Tracing the Binding Site of Protein Yippee-like Through Edits to a Minibinder

A tyrosine in a loop of the target, Protein yippee-like, lies against the first helix of a 65-residue minibinder, with four binder side chains gathered around it.

Target sequence: MKNSVTFKKDSYWQARGKYSRRLNIRCKKCNHLICTYQKDGPGNLRRLYFDRIFSSKSLVDLQDKNLKKVSDLRCSNCKEILGIPYIYVKEKRKAFRLFQDAIIKKVIKISHFG

Starting binder: QQQQYSPEDQEENRRDMRDYMRINPQYQPGQNPGEYEPDDPEIEMAARIMSKEEFAAYMRRMLAQ

The two are predicted to dock like this:
């Protein structure tokens, strides 16, 4: 199957220089795949914005959920806590604030298209 | 509790910055292109000194207010 994925291109994408990568986010403890994610801009992965999560369905569905009803991000396999839901105040975005020592990120090679 | 980035993450971040500057030649040192933005100082302090369990409880309380 061809691995063609377009990035979400909105004001947040533009604000980060139109530079994005697709990531696999894995639990550092057990290496279980947690989600696929669009990271806009360079730098460390401090947060997972809900509007940038592509998988799994349960995580994608969180975009429309009341944040107070969202559980901590935990590995589905080993239950290690990976992140905490909150509002990133400067952009008023729902996100998980990540524990950096709990996750592994790996860039996924993608095909380019317009 | 201090969050440290591994040597592999540091190298990847340097590579990202090089690619970013190639696409954004107007970039100037000191600009903060997104994910470098820290949270409010109170939150950053709490994250530094609290255990994970304490910080999670703290953030949940903040969300509930």
């Amino acid at each position: 199957m061809k691995n063609s994925v377009t990035f979400k291109k909105d004001s947040y994408w533009q604000a980060r220089g139109k530079y994005s990568r697709r990531l696999n986010i894995r639990c550092k403890k057990c290496n279980h795949l947690i989600c696929t994610y669009q990271k806009d801009g360079p730098g460390n992965l401090r947060r997972l914005y809900f509007d940038r999560i592509f998988s799994s369905k349960s995580l994608v569905d969180l975009q429309d959920k009341n944040l107070k009803k969202v559980s901590d991000l935990r590995c589905s396999n080993c239950k290690e806590i990976l992140g905490i839901p909150y509002i990133y105040v400067k952009e008023k975005r729902k996100a998980f604030r990540l524990f950096q020592d709990a996750i592994i990120k790996k860039v996924i090679k993608i095909s380019h298209f317009g | 509790q201090q969050q440290q980035y591994s040597p592999e993450d540091q190298e990847e971040n340097r590579r990202d910055m090089r690619d970013y500057m190639r696409i954004n030649p107007q970039y100037q040192p000191g600009q903060n292109p997104g994910e470098y933005e820290p949270d409010d100082p109170e939150i950053e302090m709490a994250a530094r000194i609290m255990s994970k369990e304490e910080f999670a409880a703290y953030m949940r309380r903040m969300l509930a207010q």

That residue is target Tyr19. The binder's central loop passes target Arg46, Arg47 and Tyr86, and its third helix covers target Ile84 and Phe99. All structures and changes in binding described here are computed predictions, not measurements. Each design is compared with the template, the best binder so far, which stays in place unless replaced. Edited residues are always the binder's, and the partners they touch are the target's.

1. Glutamine 3 to asparagine shortens a side chain resting on Gln100, and alanine 56 to valine enlarges one against Ile84. The design is level with the template by the score. Val56 also reaches Ile81 and Phe99, but Asn3 has no steady partner and binder Lys52 loses its salt bridge to Asp101, so gains and losses may cancel.

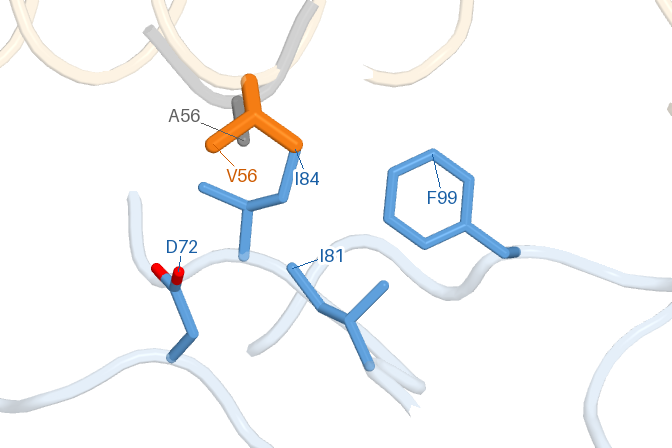
Alanine 56 to valine near target Ile81, Ile84 and Phe99, with the old side chain gray, the new one orange and target residues blue. Dashes in these pictures mark polar contacts in a single prediction; some don't hold up in repeat predictions, and the text doesn't count them.

2. Alanine 56 to valine, beside Ile84, recurs with glutamate 35 to aspartate, where the loop touches Arg46, Arg47 and Tyr49, and glutamine 65 to glutamate at the free terminus. The modelled interface is essentially unchanged in quality. Asp35 pairs with Lys39 and Arg47, apparently an even exchange, while Glu65 stays free. Val56 repeats its wider packing, again without net benefit.

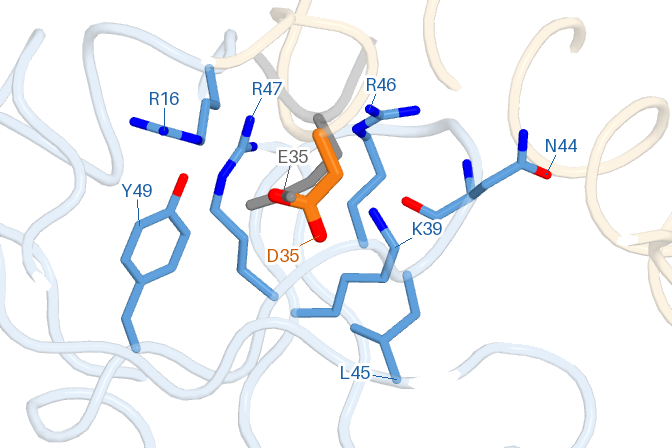
Glutamate 35 to aspartate near target Lys39, Arg46, Arg47 and Tyr49.

3. Tyrosine 20 to leucine alters a first-helix contact with Tyr19 and Pro42, and tyrosine 36 to aspartate replaces a loop ring lying on Gly43. The modelled interface improves, and this design becomes the template. Leu20 keeps both partners and adds Gly17, while Asp36 gains a hydrogen bond to Asn44 and a salt bridge to Arg46. An acid plausibly suits this basic patch, though neither edit is tested alone.

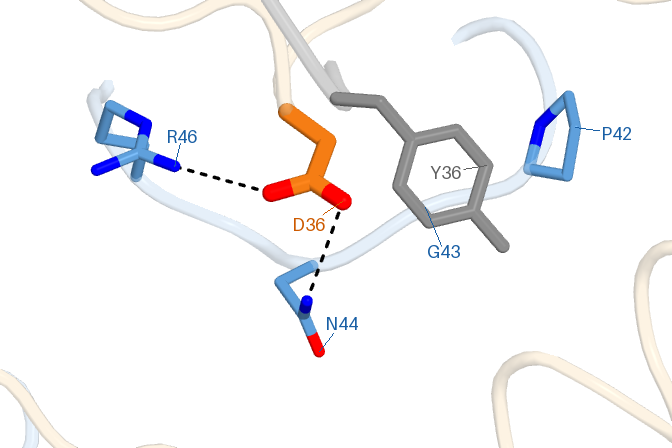
Tyrosine 36 to aspartate near target Gly43, Asn44 and Arg46.

4. Leucine 20 to tyrosine restores the ring beside Gly17, Tyr19 and Pro42. Glutamate 37 to proline removes a salt bridge to Lys90, and aspartate 40 to serine changes a loop residue without steady partners. Superior by the score, the design is the new template. Tyr20 has leucine's partners, Ser40 remains free, and Pro37 keeps a backbone hydrogen bond to Arg47 and packing on Tyr88. Proline may stiffen the loop in a useful shape, as binder Pro33 and Glu35 now touch Pro42.

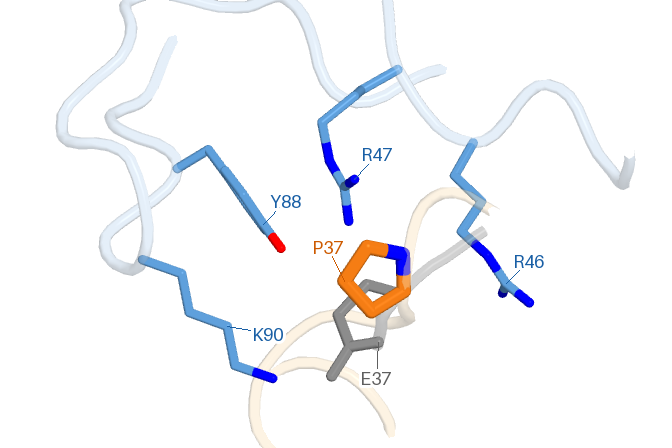
Glutamate 37 to proline near target Arg47, Tyr88 and Lys90.

5. The edits are tyrosine 5 to glutamine, which removes a ring from Asn44 and Gln100; tyrosine 20 to phenylalanine, beside Tyr19; and glutamate 44 to glutamine, at a second-helix salt bridge to Arg97. The modelled interface deteriorates. Phe20 preserves its contacts, but Gln5 only hydrogen-bonds to Asn44 and Gln44 disengages, making these two the likelier causes.

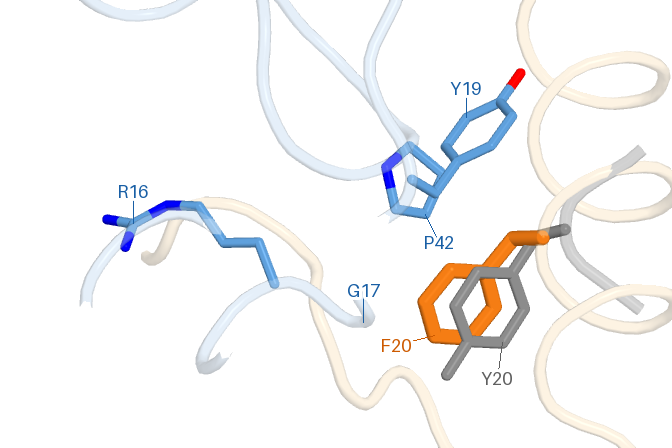
Tyrosine 20 to phenylalanine near target Gly17, Tyr19 and Pro42.

6. Aspartate 39 to leucine replaces a loop residue that pairs with Arg47 and Arg97 and hydrogen-bonds to Tyr86. With it come tyrosine 20 to valine, beside Tyr19, and alanine 64 to tryptophan, at a glancing contact with Lys68. The result is far inferior by the score. Val20 keeps its partners and Trp64 lies against Leu67 and Lys68, but Leu39 merely rests on Tyr86. Depriving two arginines of a shared counter-charge probably outweighs the added packing.

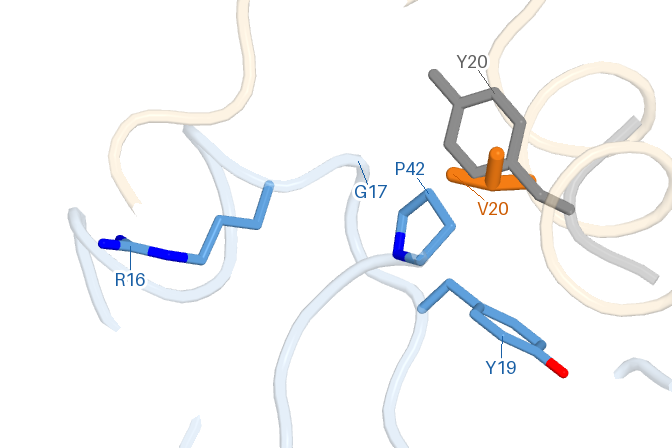
Tyrosine 20 to valine near target Gly17, Tyr19 and Pro42.

7. Glutamine 2 to arginine falls where the backbone bonds to Gln100 and Asp101, and tyrosine 5 to glutamate where a ring covers Asn44 and Gln100. Arginine 60 to lysine changes a third-helix residue that engages Asp72, Pro85 and the Val70 backbone. This combination is inferior by the score. Arg2 detaches, Glu5 only grazes Asn44, and Lys60 retains just the Asp72 salt bridge, perhaps because an amine cannot span as many partners as a guanidinium group.

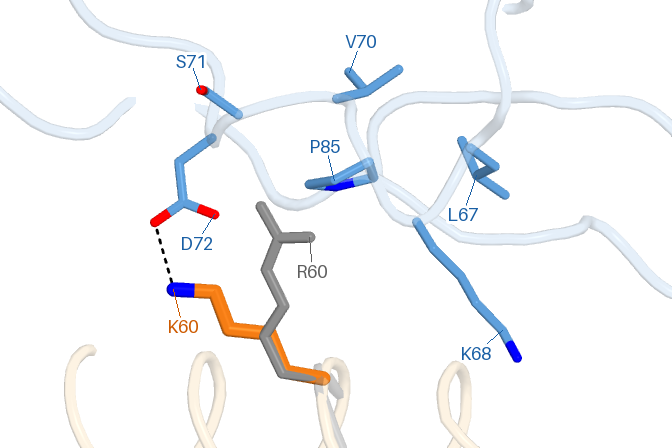
Arginine 60 to lysine near target Val70, Asp72 and Pro85.

8. Aspartate 16 to leucine replaces a first-helix residue that hydrogen-bonds to Tyr19 and pairs with Arg21. Glutamine 4 to arginine alters a faint contact with Gln100, and asparagine 24 to glycine removes a hydrogen bond to the Gly17 backbone. The modelled interface deteriorates sharply. The binder shifts, and none of the new residues holds a steady contact, suggesting that the lost polar bonds help position the helix.

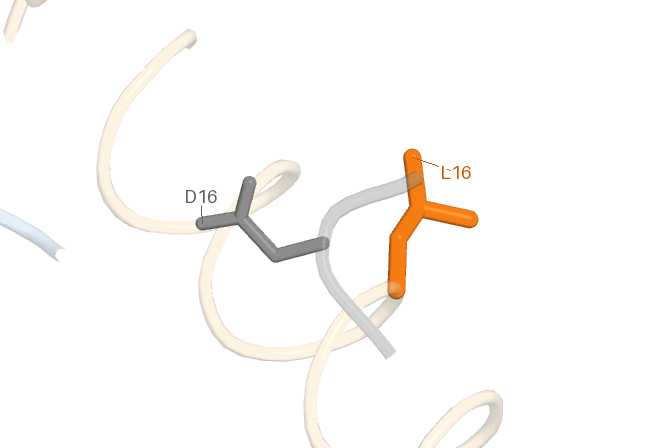
Aspartate 16 to leucine, with the old binder laid onto the new pose and no target residue close enough to be drawn.

9. Glutamate 12 to aspartate shortens a residue that brushes Lys105 and Val107, and alanine 64 to aspartate adds charge at the margin of Lys68. By the score, little changes. Asp12 forms a salt bridge with Lys105, while Asp64 remains marginal. The bridge may add little because binder Asp9 already pairs with that lysine in the template.

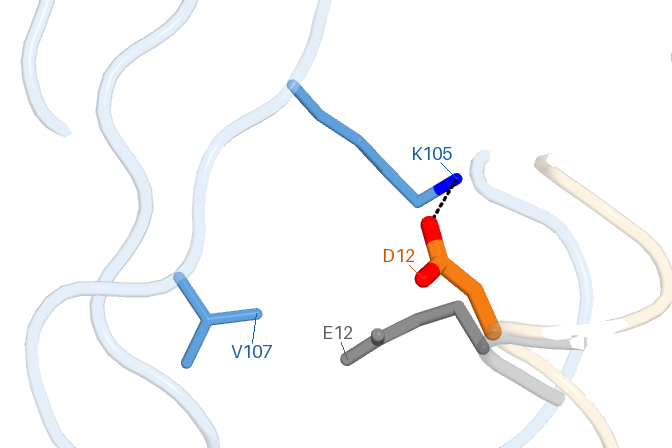
Glutamate 12 to aspartate near target Lys105 and Val107.

10. Glutamate 44 to glutamine neutralizes a partner of Arg97, arginine 60 to tryptophan replaces the link to Val70, Asp72 and Pro85, and leucine 63 to methionine alters packing on Leu67 and Lys68. The design proves inferior by the score. Neither Gln44 nor Trp60 holds the target, and Met63 touches only Leu67. The two lost salt bridges offer a likely explanation.

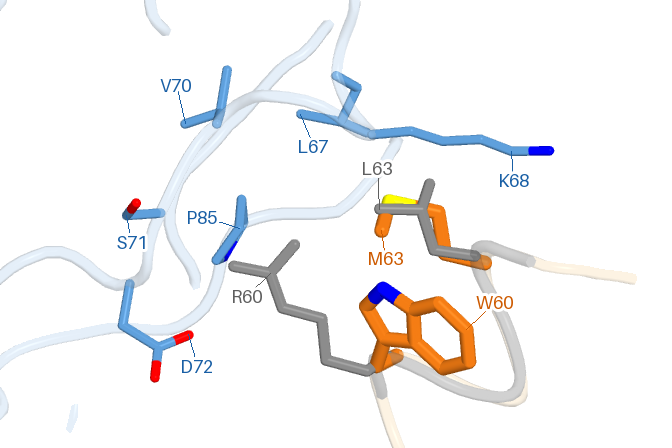
Arginine 60 to tryptophan and leucine 63 to methionine near target Leu67, Lys68, Val70, Asp72 and Pro85.

11. Aspartate 36 to glutamate lengthens a residue that in this template engages Arg16, Arg46, Arg47 and Tyr49. Aspartate 39 to phenylalanine puts a ring between Arg47 and Arg97, and phenylalanine 55 to tyrosine adds a hydroxyl beside Arg97 and Phe99. A large deterioration of the modelled interface follows. Glu36 keeps only Arg47, Phe39 rests on Arg97, and Tyr55 touches only Phe99. Much of the loop's charge network is gone, which probably dominates.

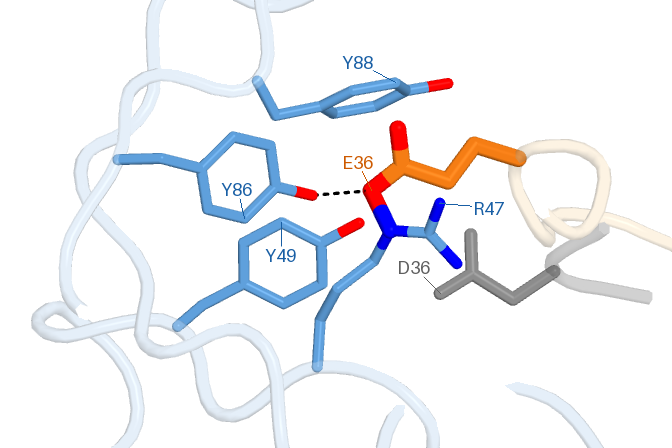
Aspartate 36 to glutamate near target Arg47 and Tyr49, with the old binder laid onto the new pose.

12. Glutamine 2 to leucine, beside Gln100 and Asp101, accompanies aspartate 19 to valine, against Tyr19, and glutamate 35 to tyrosine, which replaces a residue touching Pro42 and Gly43 and paired with Arg46. The modelled interface deteriorates. Val19 still touches Tyr19, but Leu2 detaches and Tyr35 turns to Ala15 and Arg16. These new contacts seem not to repay the lost salt bridge.

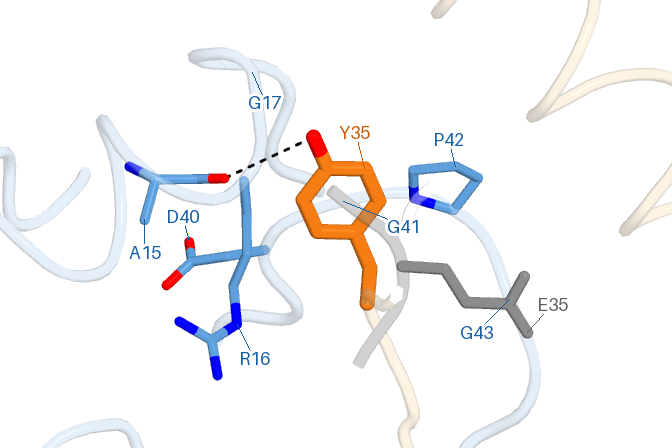
Glutamate 35 to tyrosine near target Ala15, Arg16, Pro42 and Gly43.

13. Glutamate 44 to aspartate shortens a partner of Arg97, leucine 63 to glutamate charges the contact with Leu67 and Lys68, and alanine 64 to aspartate charges its peripheral neighbour. The design is inferior by the score. Asp44 keeps its salt bridge, Asp64 barely reaches Lys68, and Glu63 touches only Leu67. Since Asp64 is tolerated in design 9, the lost hydrophobic packing at 63 is a reasonable suspect.

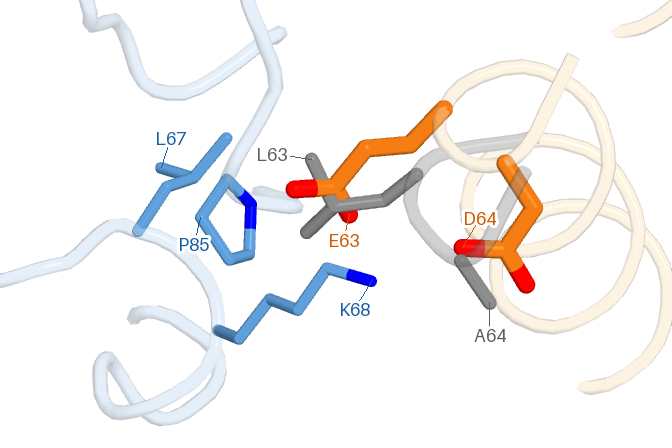
Leucine 63 to glutamate and alanine 64 to aspartate near target Leu67 and Lys68.

14. Glutamate 35 to lysine reverses the charge facing Arg46, and aspartate 39 to glutamate lengthens the acid among Arg47, Tyr86 and Arg97. Here the modelled interface deteriorates. Lys35 still lies on Pro42 and Gly43 but cannot pair with Arg46, and Glu39 keeps Arg47 and Tyr86 while losing Arg97. Length, as well as charge, appears to matter at 39.

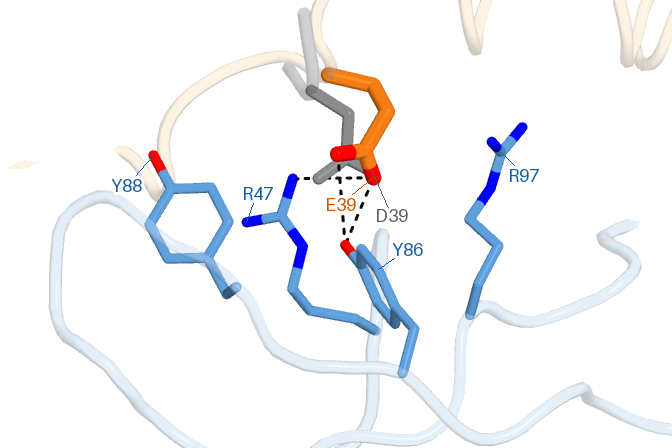
Aspartate 39 to glutamate near target Arg47, Tyr86 and Arg97.

15. Three acids become amides: aspartate 19 to asparagine against Tyr19, aspartate 39 to asparagine at Arg47, Tyr86 and Arg97, and glutamate 44 to glutamine at Arg97. By the score the design is greatly inferior. The binder shifts; Asn19 stays on Tyr19, Asn39 only hydrogen-bonds to Arg97, and Gln44 loses contact. Because amides nearly preserve shape, the missing charge is the probable cause.

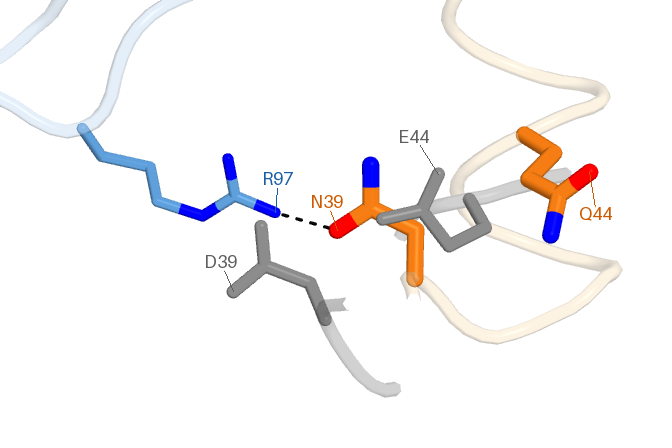
Aspartate 39 to asparagine and glutamate 44 to glutamine near target Arg97, with the old binder laid onto the new pose.

16. Glutamate 12 to isoleucine and alanine 64 to tryptophan change light contacts with Lys105 and Lys68 respectively, while aspartate 39 to tyrosine replaces the partner of Arg47, Tyr86 and Arg97. The modelled interface deteriorates severely. Ile12 lies against Lys105 and Val107, and Trp64 against Lys68. Tyr39 touches all three former partners and bonds to the Arg46 backbone, yet such contacts apparently cannot replace salt bridges.

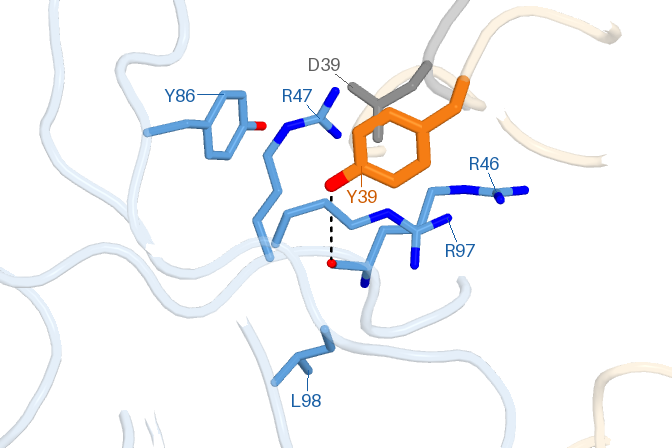
Aspartate 39 to tyrosine near target Arg46, Arg47, Tyr86 and Arg97, with the old binder laid onto the new pose.

17. Glutamine 2 to alanine, beside Gln100 and Asp101, joins asparagine 13 to serine, at Gly43 and Asn44, and aspartate 16 to methionine, at Tyr19, Arg21 and Pro42. The design is far inferior by the score. Ala2 and Ser13 scarcely reach the target, and Met16 leans on Tyr19 and Arg21 without polar bonds. As in design 8, the first helix probably misses its polar anchors.

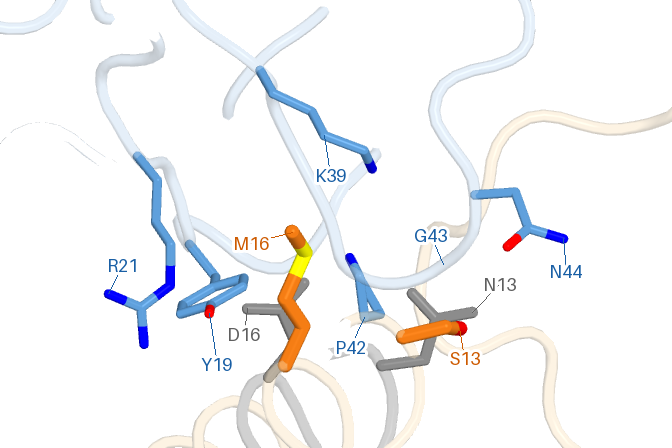
Aspartate 16 to methionine and asparagine 13 to serine near target Tyr19, Arg21, Gly43 and Asn44.

18. Glutamine 2 to tyrosine alters the terminus bonded to Gln100 and Asp101, and tyrosine 20 to leucine revisits the contact with Gly17, Tyr19 and Pro42. The modelled interface deteriorates. Tyr2 is unattached, while Leu20 keeps all three partners. The contacts give no clear explanation, since design 9 loses a terminal backbone bond without penalty.

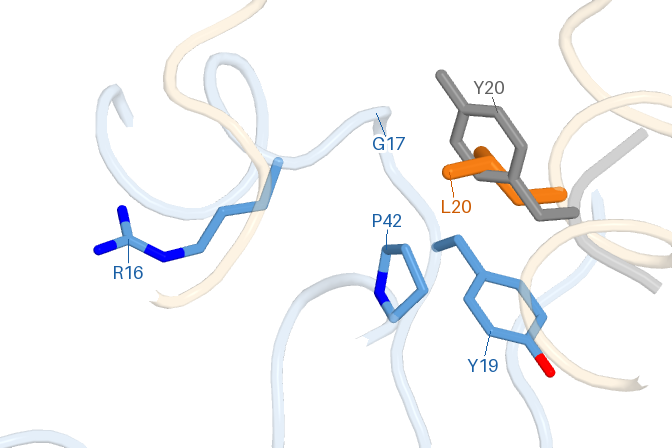
Tyrosine 20 to leucine near target Gly17, Tyr19 and Pro42.

19. Tyrosine 5 to tryptophan enlarges the ring on Asn44 and Gln100. Aspartate 16 to leucine and aspartate 39 to leucine remove the acids facing Arg21 and the Arg47–Arg97 pair respectively. The outcome is far inferior by the score. The binder cannot be placed reliably, so no new contacts can be assigned; losing both anchors together is the likely reason.

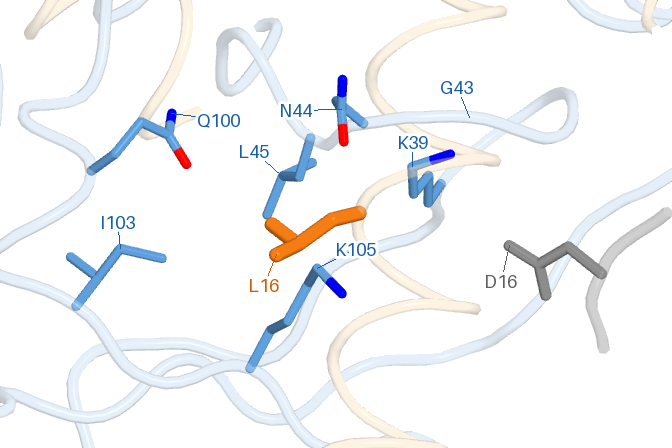
Aspartate 16 to leucine, with the variant laid onto the earlier design's pose near target Lys39, Gly43, Asn44 and Leu45.

The best binder overall is design 4, which carries tyrosine 36 to aspartate, glutamate 37 to proline and aspartate 40 to serine. It is far superior to the start by the score, and its interface is predicted with confidence.

Final binder: QQQQYSPEDQEENRRDMRDYMRINPQYQPGQNPGEDPPDSPEIEMAARIMSKEEFAAYMRRMLAQ

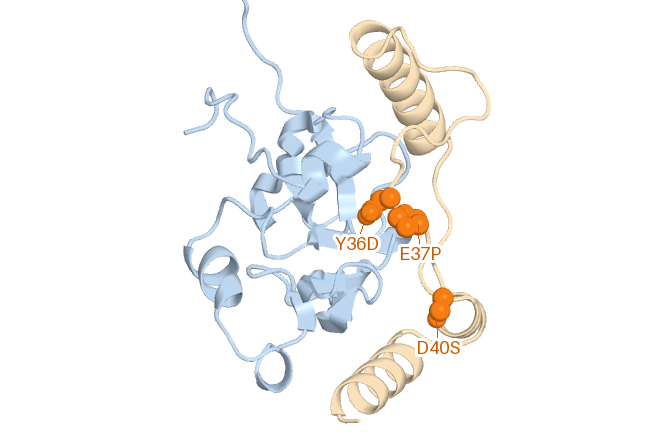
The final complex, with the target pale blue, the binder pale orange and side chains that differ from the start as orange spheres.

For this target, the predictions favor acids placed precisely against its arginines, although the edits come in groups and individual roles are inferred. Binder Asp39, joining target Arg47, Tyr86 and Arg97, and binder Asp16, holding target Tyr19 and Arg21, have the strongest support: every design replacing either is inferior, usually by a wide margin. Binder Glu35, Asp36 and Glu44 extend this network, with Pro37 perhaps setting the loop's shape.

Around these acids, the predictions favor keeping binder Tyr5 on target Asn44 and Gln100, Tyr20 on target Tyr19 and Pro42, and Arg60 at target Asp72. Hydrophobic side chains at binder positions 55, 59 and 63 cover target Phe99, Ile84 and Leu67. Extra packing at binder position 56 or charge at 64 brings no evident gain. The edits to avoid are those that neutralize, reverse or lengthen the central acids, or trade their salt bridges for hydrophobic bulk.